Fitting a minibinder to a NifU domain

How can a small helical protein grip a surface that mixes aromatic rings, polar groups and charges? Each side chain it buries gives up contact with water and needs a suitable partner in return. The target here is the NifU N-terminal domain-containing protein from Elstera, of the NIF system for FeS cluster assembly. Every structure and outcome below is computed, and no binding measurements are involved.

Target: MLPYTAEIFQLSTEIPHLGHLPPPALTVTAVSPVCGSRITLSVRLAAGRVERFAWEVEACALGQASAALIGKRVVGWGATEINETAQVLETLLKSADPLPDAYDWLAPLIPARAVPQRHGSVLLPLRVFQKAF

Starting binder: QPKSYKERVIERAKELIEKGKVDEAVDYLLREGGVYAIPLLQEIQEKYGDKLSEENRKQLKEILDHLEAQ

Predicted complex (target, then binder):
């Protein structure tokens, strides 16, 4: 299965919150060493949850689609939600196990199973939020 | 000063086009470029469409038509 579907390209045009927040927002950077993808996140946390954010996303098509999916949903999440989502996405990428119903919005990323060398880029949006906690 | 990921992708694709390797450029852009590849993919369809394999011409058309239907 080719992972570069029309849906992946549509999602890549929908990355929300591109840009940068001014201080006192926390700025963190995550890099995927294998493929060289980079996300720089500016985030404000309130009560341990994402209150608002902006980011710069430099990633392949699959990484951009992942950023769109996560970015549309991550406001209001705390470390628990971020870590649970990362575990679900890792399982989706590394196995043929069914995706939990609560996470069926990750289904567009199933084609990434065919390109293990890109899994780091697909996970990077969650990795960068993990670094903010 | 290192080039950004998107700058590297576009530069590499343009080098492939310059060498006449248009199918390779499309394959590379579909994999690596995402949203950043769209203007160059549109240019390839317009200017070099007759040089693409049947498979790539159909795939490129499907992707670009889908984006327009958004």
């Amino acid at each position: 299965m080719l992972p570069y579907t029309a849906e992946i390209f549509q999602l890549s045009t929908e990355i929300p919150h591109l840009g940068h927040l001014p201080p006192p927002a926390l700025t963190v950077t995550a890099v995927s060493p294998v493929c060289g993808s980079r996300i720089t996140l500016s985030v404000r946390l309130a009560a341990g949850r994402v209150e608002r954010f902006a980011w710069e996303v430099e990633a392949c098509a699959l990484g951009q689609a992942s950023a769109a999916l996560i970015g549309k949903r991550v406001v209001g999440w705390g470390a628990t939600e971020i870590n649970e989502t990362a575990q679900v996405l890792e399982t989706l990428l590394k196995s043929a196990d069914p995706l939990p119903d609560a996470y069926d919005w990750l289904a567009p990323l199933i084609p990434a199973r065919a390109v293990p060398q890109r899994h780091g880029s697909v996970l990077l949006p969650l990795r960068v939020f993990q670094k903010a906690f | 000063q290192p080039k950004s990921y998107k700058e590297r992708v576009i530069e590499r694709a343009k080098e492939l086009i310059e060498k006449g390797k248009v199918d390779e450029a499309v394959d590379y852009l579909l994999r690596e470029g995402g949203v950043y590849a769209i203007p160059l993919l549109q240019e390839i369809q317009e200017k070099y469409g007759d040089k693409l394999s049947e498979e790539n011409r159909k795939q490129l058309k499907e992707i670009l038509d889908h984006l327009e239907a958004q």

Each candidate alters the current lead, initially this 70-residue design, and is compared with it. Changed residues always belong to the binder.

Q: Loop residue Gly34 grazes target Phe9, Ser12, Ala61 and Gln64, while Ile38 in helix 3 grazes target Thr13. What happens to predicted binding with Gly34→Ser/Ile38→Leu?

A: It weakens, and the lead stays. Ser34 hydrogen-bonds through backbone to target Ser12 and Gln64, and Leu38 brushes target Phe9. However, binder Val35 loses its hold on target Ser12, and binder Glu32 its salt bridge to target Arg118. The new bonds may come at the expense of existing ones.

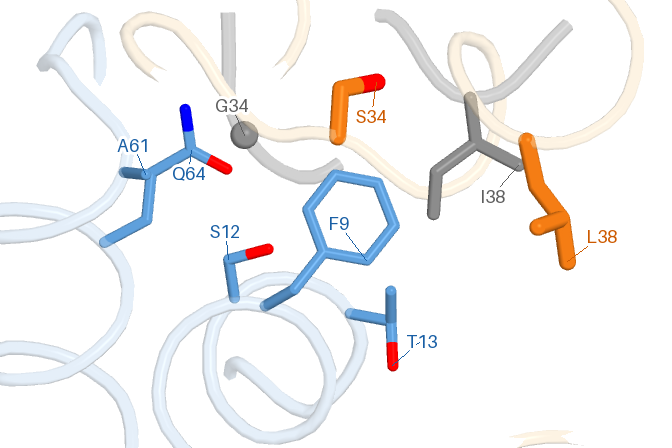
Gly34→Ser/Ile38→Leu near target Phe9, Ser12, Thr13, Ala61 and Gln64, with old side chains gray, new ones orange and target residues blue. Each close-up shows one of several predicted models, with close polar atoms joined by dashes; the description keeps to bonds found in a majority of the models.

Q: Ile38 hardly reaches target Thr13, and Ile63 in helix 4 rests on target Ala6 and Phe9. Would Ile38→Val/Ile63→Val give a firmer predicted grip?

A: No, a looser one, so both are dropped. Both valines lie against target Phe9, and Val63 retains target Ala6, but binder Val35 no longer packs against target Ser12. Smaller side chains may fill this nonpolar patch less well.

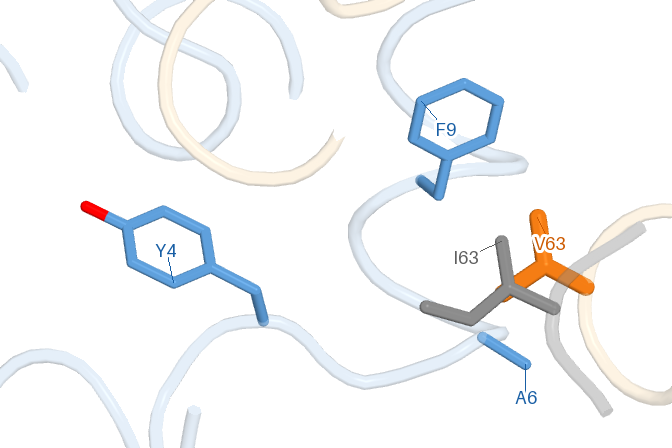
Ile63→Val beside target Tyr4, Ala6 and Phe9.

Q: Tyr5 in helix 1 covers target Glu58, Ala59 and Cys60, and Gly34 makes only glancing contact. True or false: Tyr5→Val/Gly34→Leu is predicted to bind less well than the current lead.

A: True, far less well, and it is discarded. No reliable bound arrangement emerges. Losing the broad ring or crowding the glycine's loop could each be responsible.

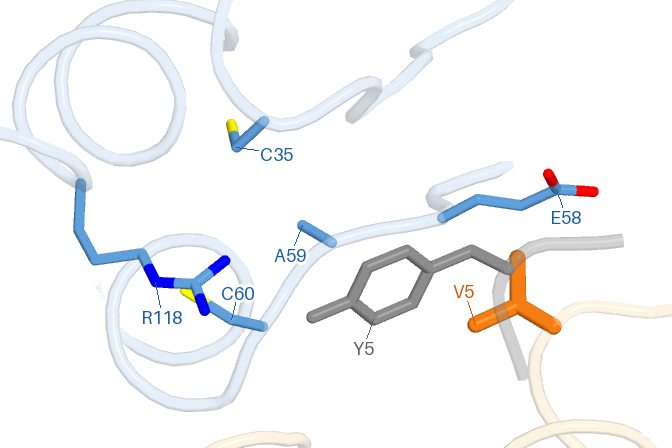
Tyr5→Val with target Cys35, Glu58, Ala59, Cys60 and Arg118.

Q: Arg31 in helix 2 leans on target Tyr4, close to the positive charge of target Arg118. Does Arg31→Ile weaken predicted binding?

A: No, it looks about the same, and Arg31 stays. Ile31 keeps the contact with target Tyr4 and forms a backbone-to-backbone hydrogen bond with target Ala61. Removing the like charge is apparently not enough to help.

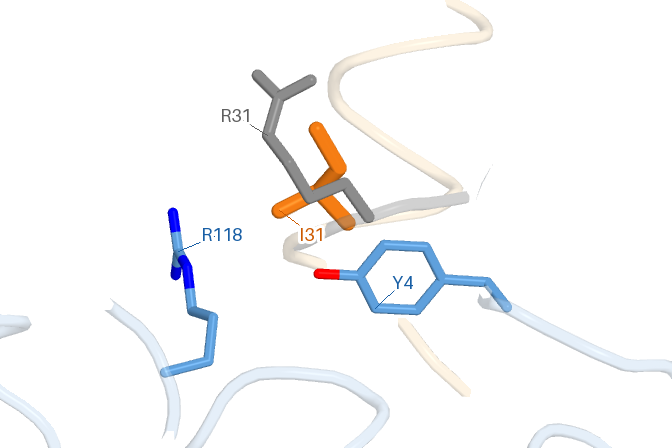
Arg31→Ile beside target Tyr4 and Arg118.

Q: Ile38 sits at the fringe of the interface, just reaching target Thr13. Does Ile38→Tyr gain or lose predicted affinity?

A: It loses affinity and is set aside. Tyr38 finds no lasting partner on the target, although binder His66 gains a hydrogen bond to target Gln10. The contacts do not explain the loss well.

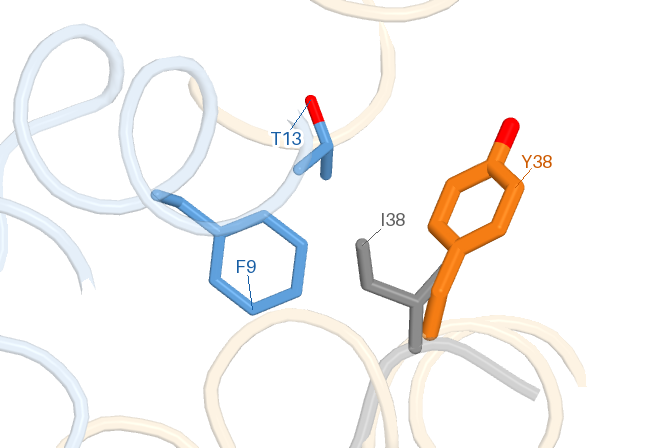
Ile38→Tyr near target Phe9 and Thr13.

Q: Leu30 in helix 2 nestles against target Tyr4 and Phe9. How does predicted affinity respond to Leu30→Glu?

A: It falls, so Leu30 remains. Glu30 only skims target Phe9 and Ala61, while binder Ile63 and Leu67 lose their packing with target Ala6 and Gln10, respectively. A carboxylate is costly to strip of water and probably suits this aromatic patch poorly.

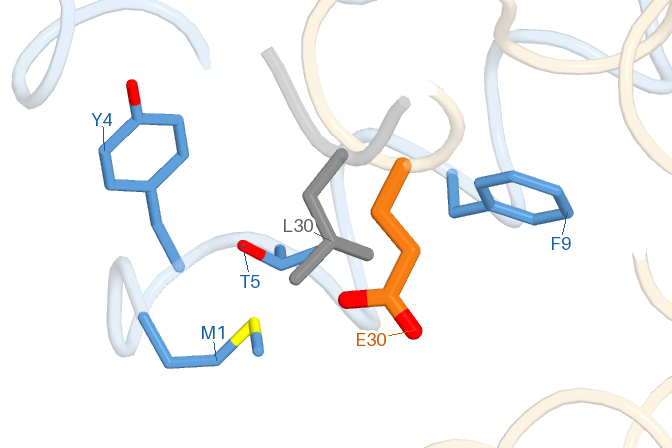
Leu30→Glu with target Met1, Tyr4, Thr5 and Phe9.

Q: In helix 3, Val35 lies against target Ser12 and Thr13, with backbone hydrogen bonds to target Ser12 and Gln64. Tyr36 rests on that same glutamine. What does Val35→Leu/Tyr36→Asn do to predicted binding?

A: Binding gets weaker, and neither change is kept. Leu35 retains only the bond to target Ser12 and the packing with target Thr13, while Asn36 scarcely reaches target Gln64. Loosening around that glutamine is a plausible cause.

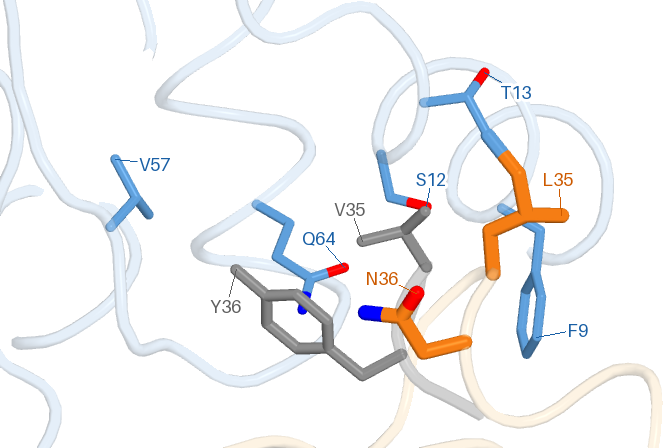
Val35→Leu/Tyr36→Asn near target Phe9, Ser12, Thr13, Val57 and Gln64.

Q: Arg31 still touches target Tyr4 near target Arg118, and Val35 still meets target Ser12, Thr13 and Gln64. With Arg31→Glu/Val35→Ala, would the modelled binder hold on more firmly?

A: Yes, far more firmly, and this becomes the current lead. Glu31 forms a salt bridge with target Arg118 and a hydrogen bond with target Tyr4, packs against both, and bonds backbone to backbone with target Ala61. Ala35 preserves the valine's contacts. Turning repulsion into attraction is a likely reason, though the alanine's share cannot be separated.

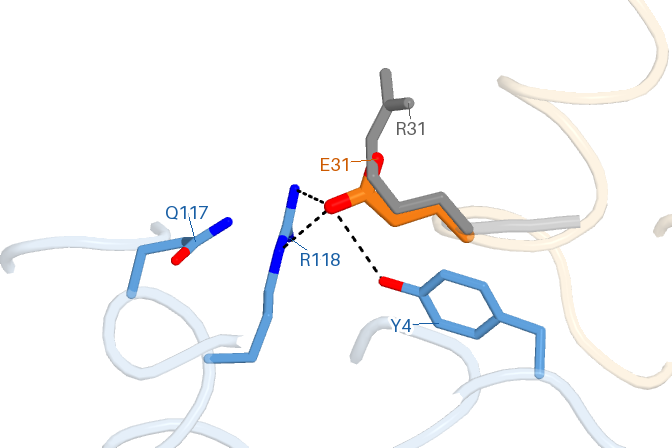
Arg31→Glu beside target Tyr4, Gln117 and Arg118.

Q: In helix 2, Leu29 brushes target Phe9 and Glu32 forms a salt bridge with target Arg118. True or false: Leu29→Phe/Glu32→Asp lowers predicted affinity.

A: True, and by a lot, so the lead stands. Phe29 still only brushes target Phe9, and Asp32 keeps the bridge. The contacts leave the drop unexplained, though the bulkier ring or shorter acid might strain the fit.

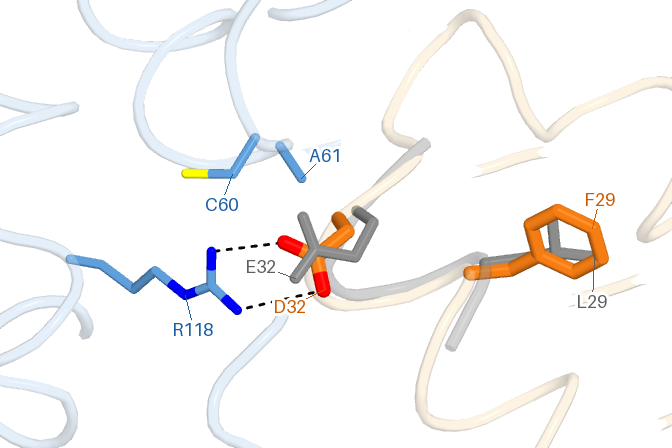
Leu29→Phe/Glu32→Asp with target Cys60, Ala61 and Arg118.

Q: Gln70, at the binder's tail, lies against target Gln10. Is Gln70→Tyr expected to weaken binding?

A: Yes, it is, and Gln70 stays. The tyrosine rests on the same target residue and adds no new partner. The contacts offer no clear cause.

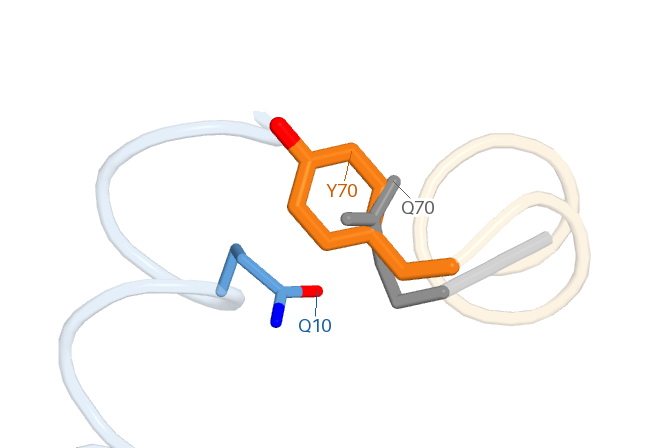
Gln70→Tyr beside target Gln10.

Q: Starting again from Gln70 against target Gln10, is predicted affinity gained or lost with Gln70→Arg?

A: It is lost, and the change is dropped. Arg70 keeps the packing and even adds a hydrogen bond to target Gln10. A bond at a chain end may be worth little, but why both larger residues do worse is unclear.

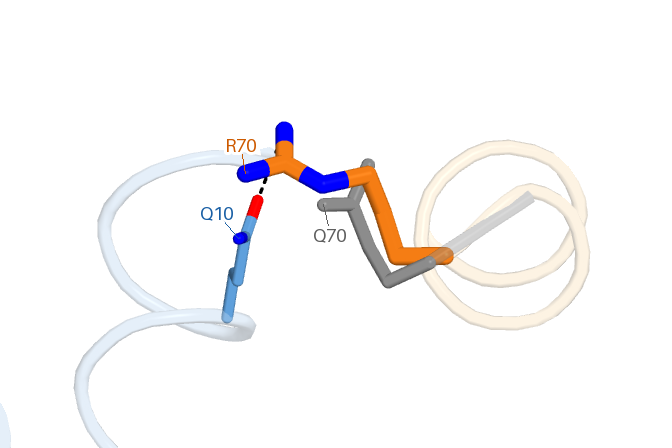
Gln70→Arg beside target Gln10.

Q: In the current lead, Leu30 packs only against target Phe9. Describe the effect of Leu30→Phe on predicted affinity.

A: It rises, and Phe30 joins the lead. The ring reaches both Tyr4 and Phe9 of the target. A larger nonpolar surface probably fills this aromatic patch better, which also fits the loss with glutamate.

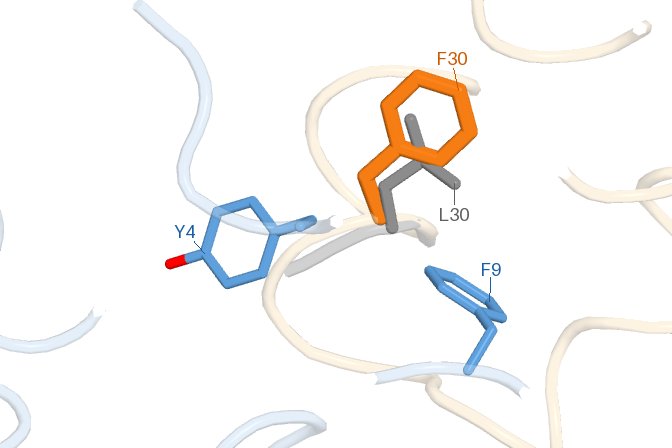
Leu30→Phe with target Tyr4 and Phe9.

Q: Tyr5 rests on target Glu58 and Ala59. Glu31 contacts target Tyr4 and Ala61 and pairs with target Arg118. What happens to modelled binding with Tyr5→Pro/Glu31→Lys?

A: It gets much weaker, and both are rejected. Pro5 touches only target Glu58. Lys31 keeps the packing and backbone bond but replaces the salt bridge with a like charge. Repulsion probably hurts, and proline may also disturb helix 1.

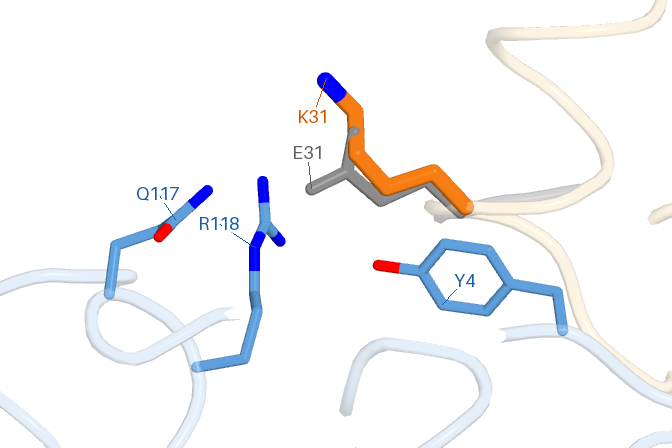
Glu31→Lys beside target Tyr4, Gln117 and Arg118.

Q: Glu32 pairs with target Arg118, while Tyr36 lies on target Gln64 and hydrogen-bonds to the backbone of target Val57. Would Glu32→Asn/Tyr36→Gln tighten the predicted hold?

A: No, it loosens greatly, and the lead is unchanged. Asn32 offers target Arg118 a hydrogen bond in place of the salt bridge, and Gln36 has no stable target contact. Losing the tyrosine's ring and hydroxyl may matter, but its effect is not isolated.

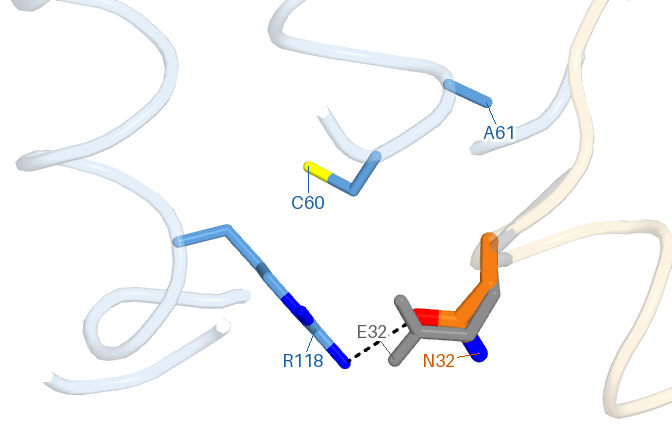
Glu32→Asn near target Cys60, Ala61 and Arg118.

Q: Leu67 in helix 4 packs against target Gln10. True or false: with Leu67→Gln, computed binding is poorer than the current lead's.

A: True, far poorer, so Leu67 stays. Gln67 trades the packing for a hydrogen bond to target Gln10. Nonpolar coverage seems to be worth more here than a bond that must compete with water.

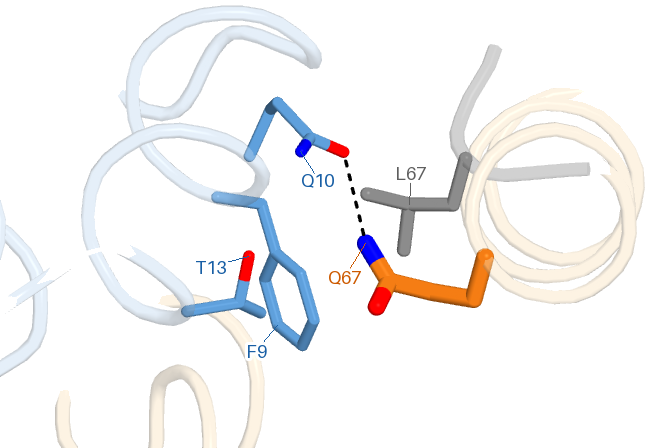
Leu67→Gln with target Phe9, Gln10 and Thr13.

Q: Glu32 has its salt bridge to target Arg118, and Asn56 in helix 4 makes no lasting target contact. Does Glu32→Met/Asn56→Ile weaken predicted binding?

A: No, it strengthens it, and both changes enter the lead. Met32 packs against target Cys60 and Arg118, while Ile56 still has no steady partner on the target. With binder Glu31 already pairing with that arginine, a long nonpolar chain may serve better than a second acid. Ile56 could also contribute through the binder's own fold.

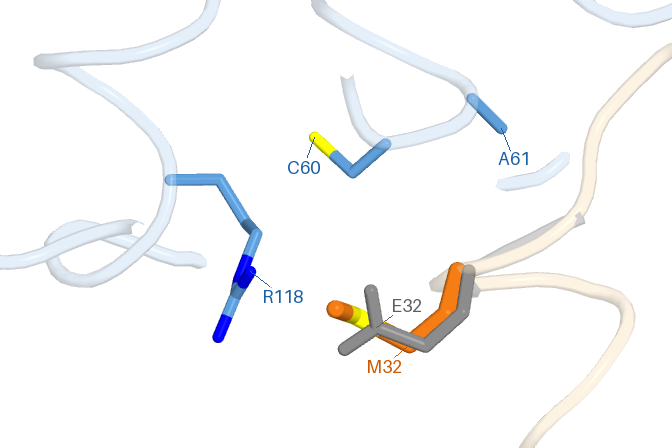
Glu32→Met near target Cys60, Ala61 and Arg118.

The best design overall carries Leu30→Phe/Arg31→Glu/Glu32→Met/Val35→Ala/Asn56→Ile. It is predicted to bind far better than the start, through a confidently modelled interface.

Final binder: QPKSYKERVIERAKELIEKGKVDEAVDYLFEMGGAYAIPLLQEIQEKYGDKLSEEIRKQLKEILDHLEAQ

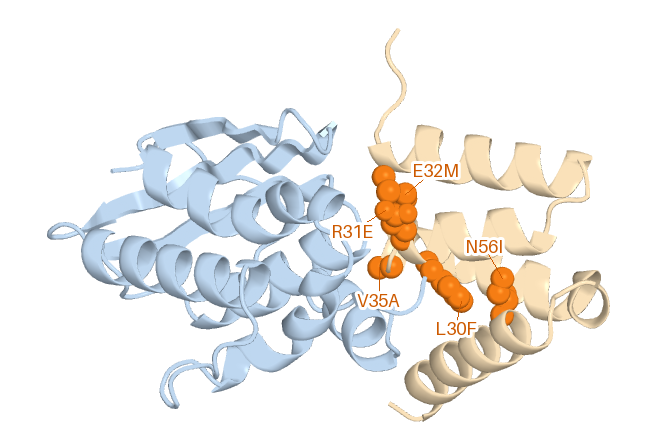
The whole final complex, with the target pale blue, the binder pale orange and side chains that differ from the start as orange spheres.

For this target, the predictions favor nonpolar cover along its first helix and the preceding loop: an aromatic ring at binder position 30 against target Tyr4 and Phe9, and leucine at 67 against target Phe9 and Gln10, with binder Leu41 and Ile63 also lying on that phenylalanine. Around target Arg118, they favor an acid at 31 and a long nonpolar side chain at 32, though each arrived with another change.

The favored design also keeps binder Gly33 and the small Ala35 where backbone hydrogen bonds reach target Gln64, with Ala35 also bonding to target Ser12. Binder Tyr5 covers target Glu58 to Cys60, and binder Tyr36 spans target Val57 and Gln64. Every candidate replacing either tyrosine does worse, always with a second change present.

The predictions argue against an acid at binder position 30, glutamine at 67, tyrosine at 38, tyrosine or arginine at 70 and, less directly, a positive charge at 31 or a replacement for Gly34. They give no reason to trade good packing for an extra hydrogen bond.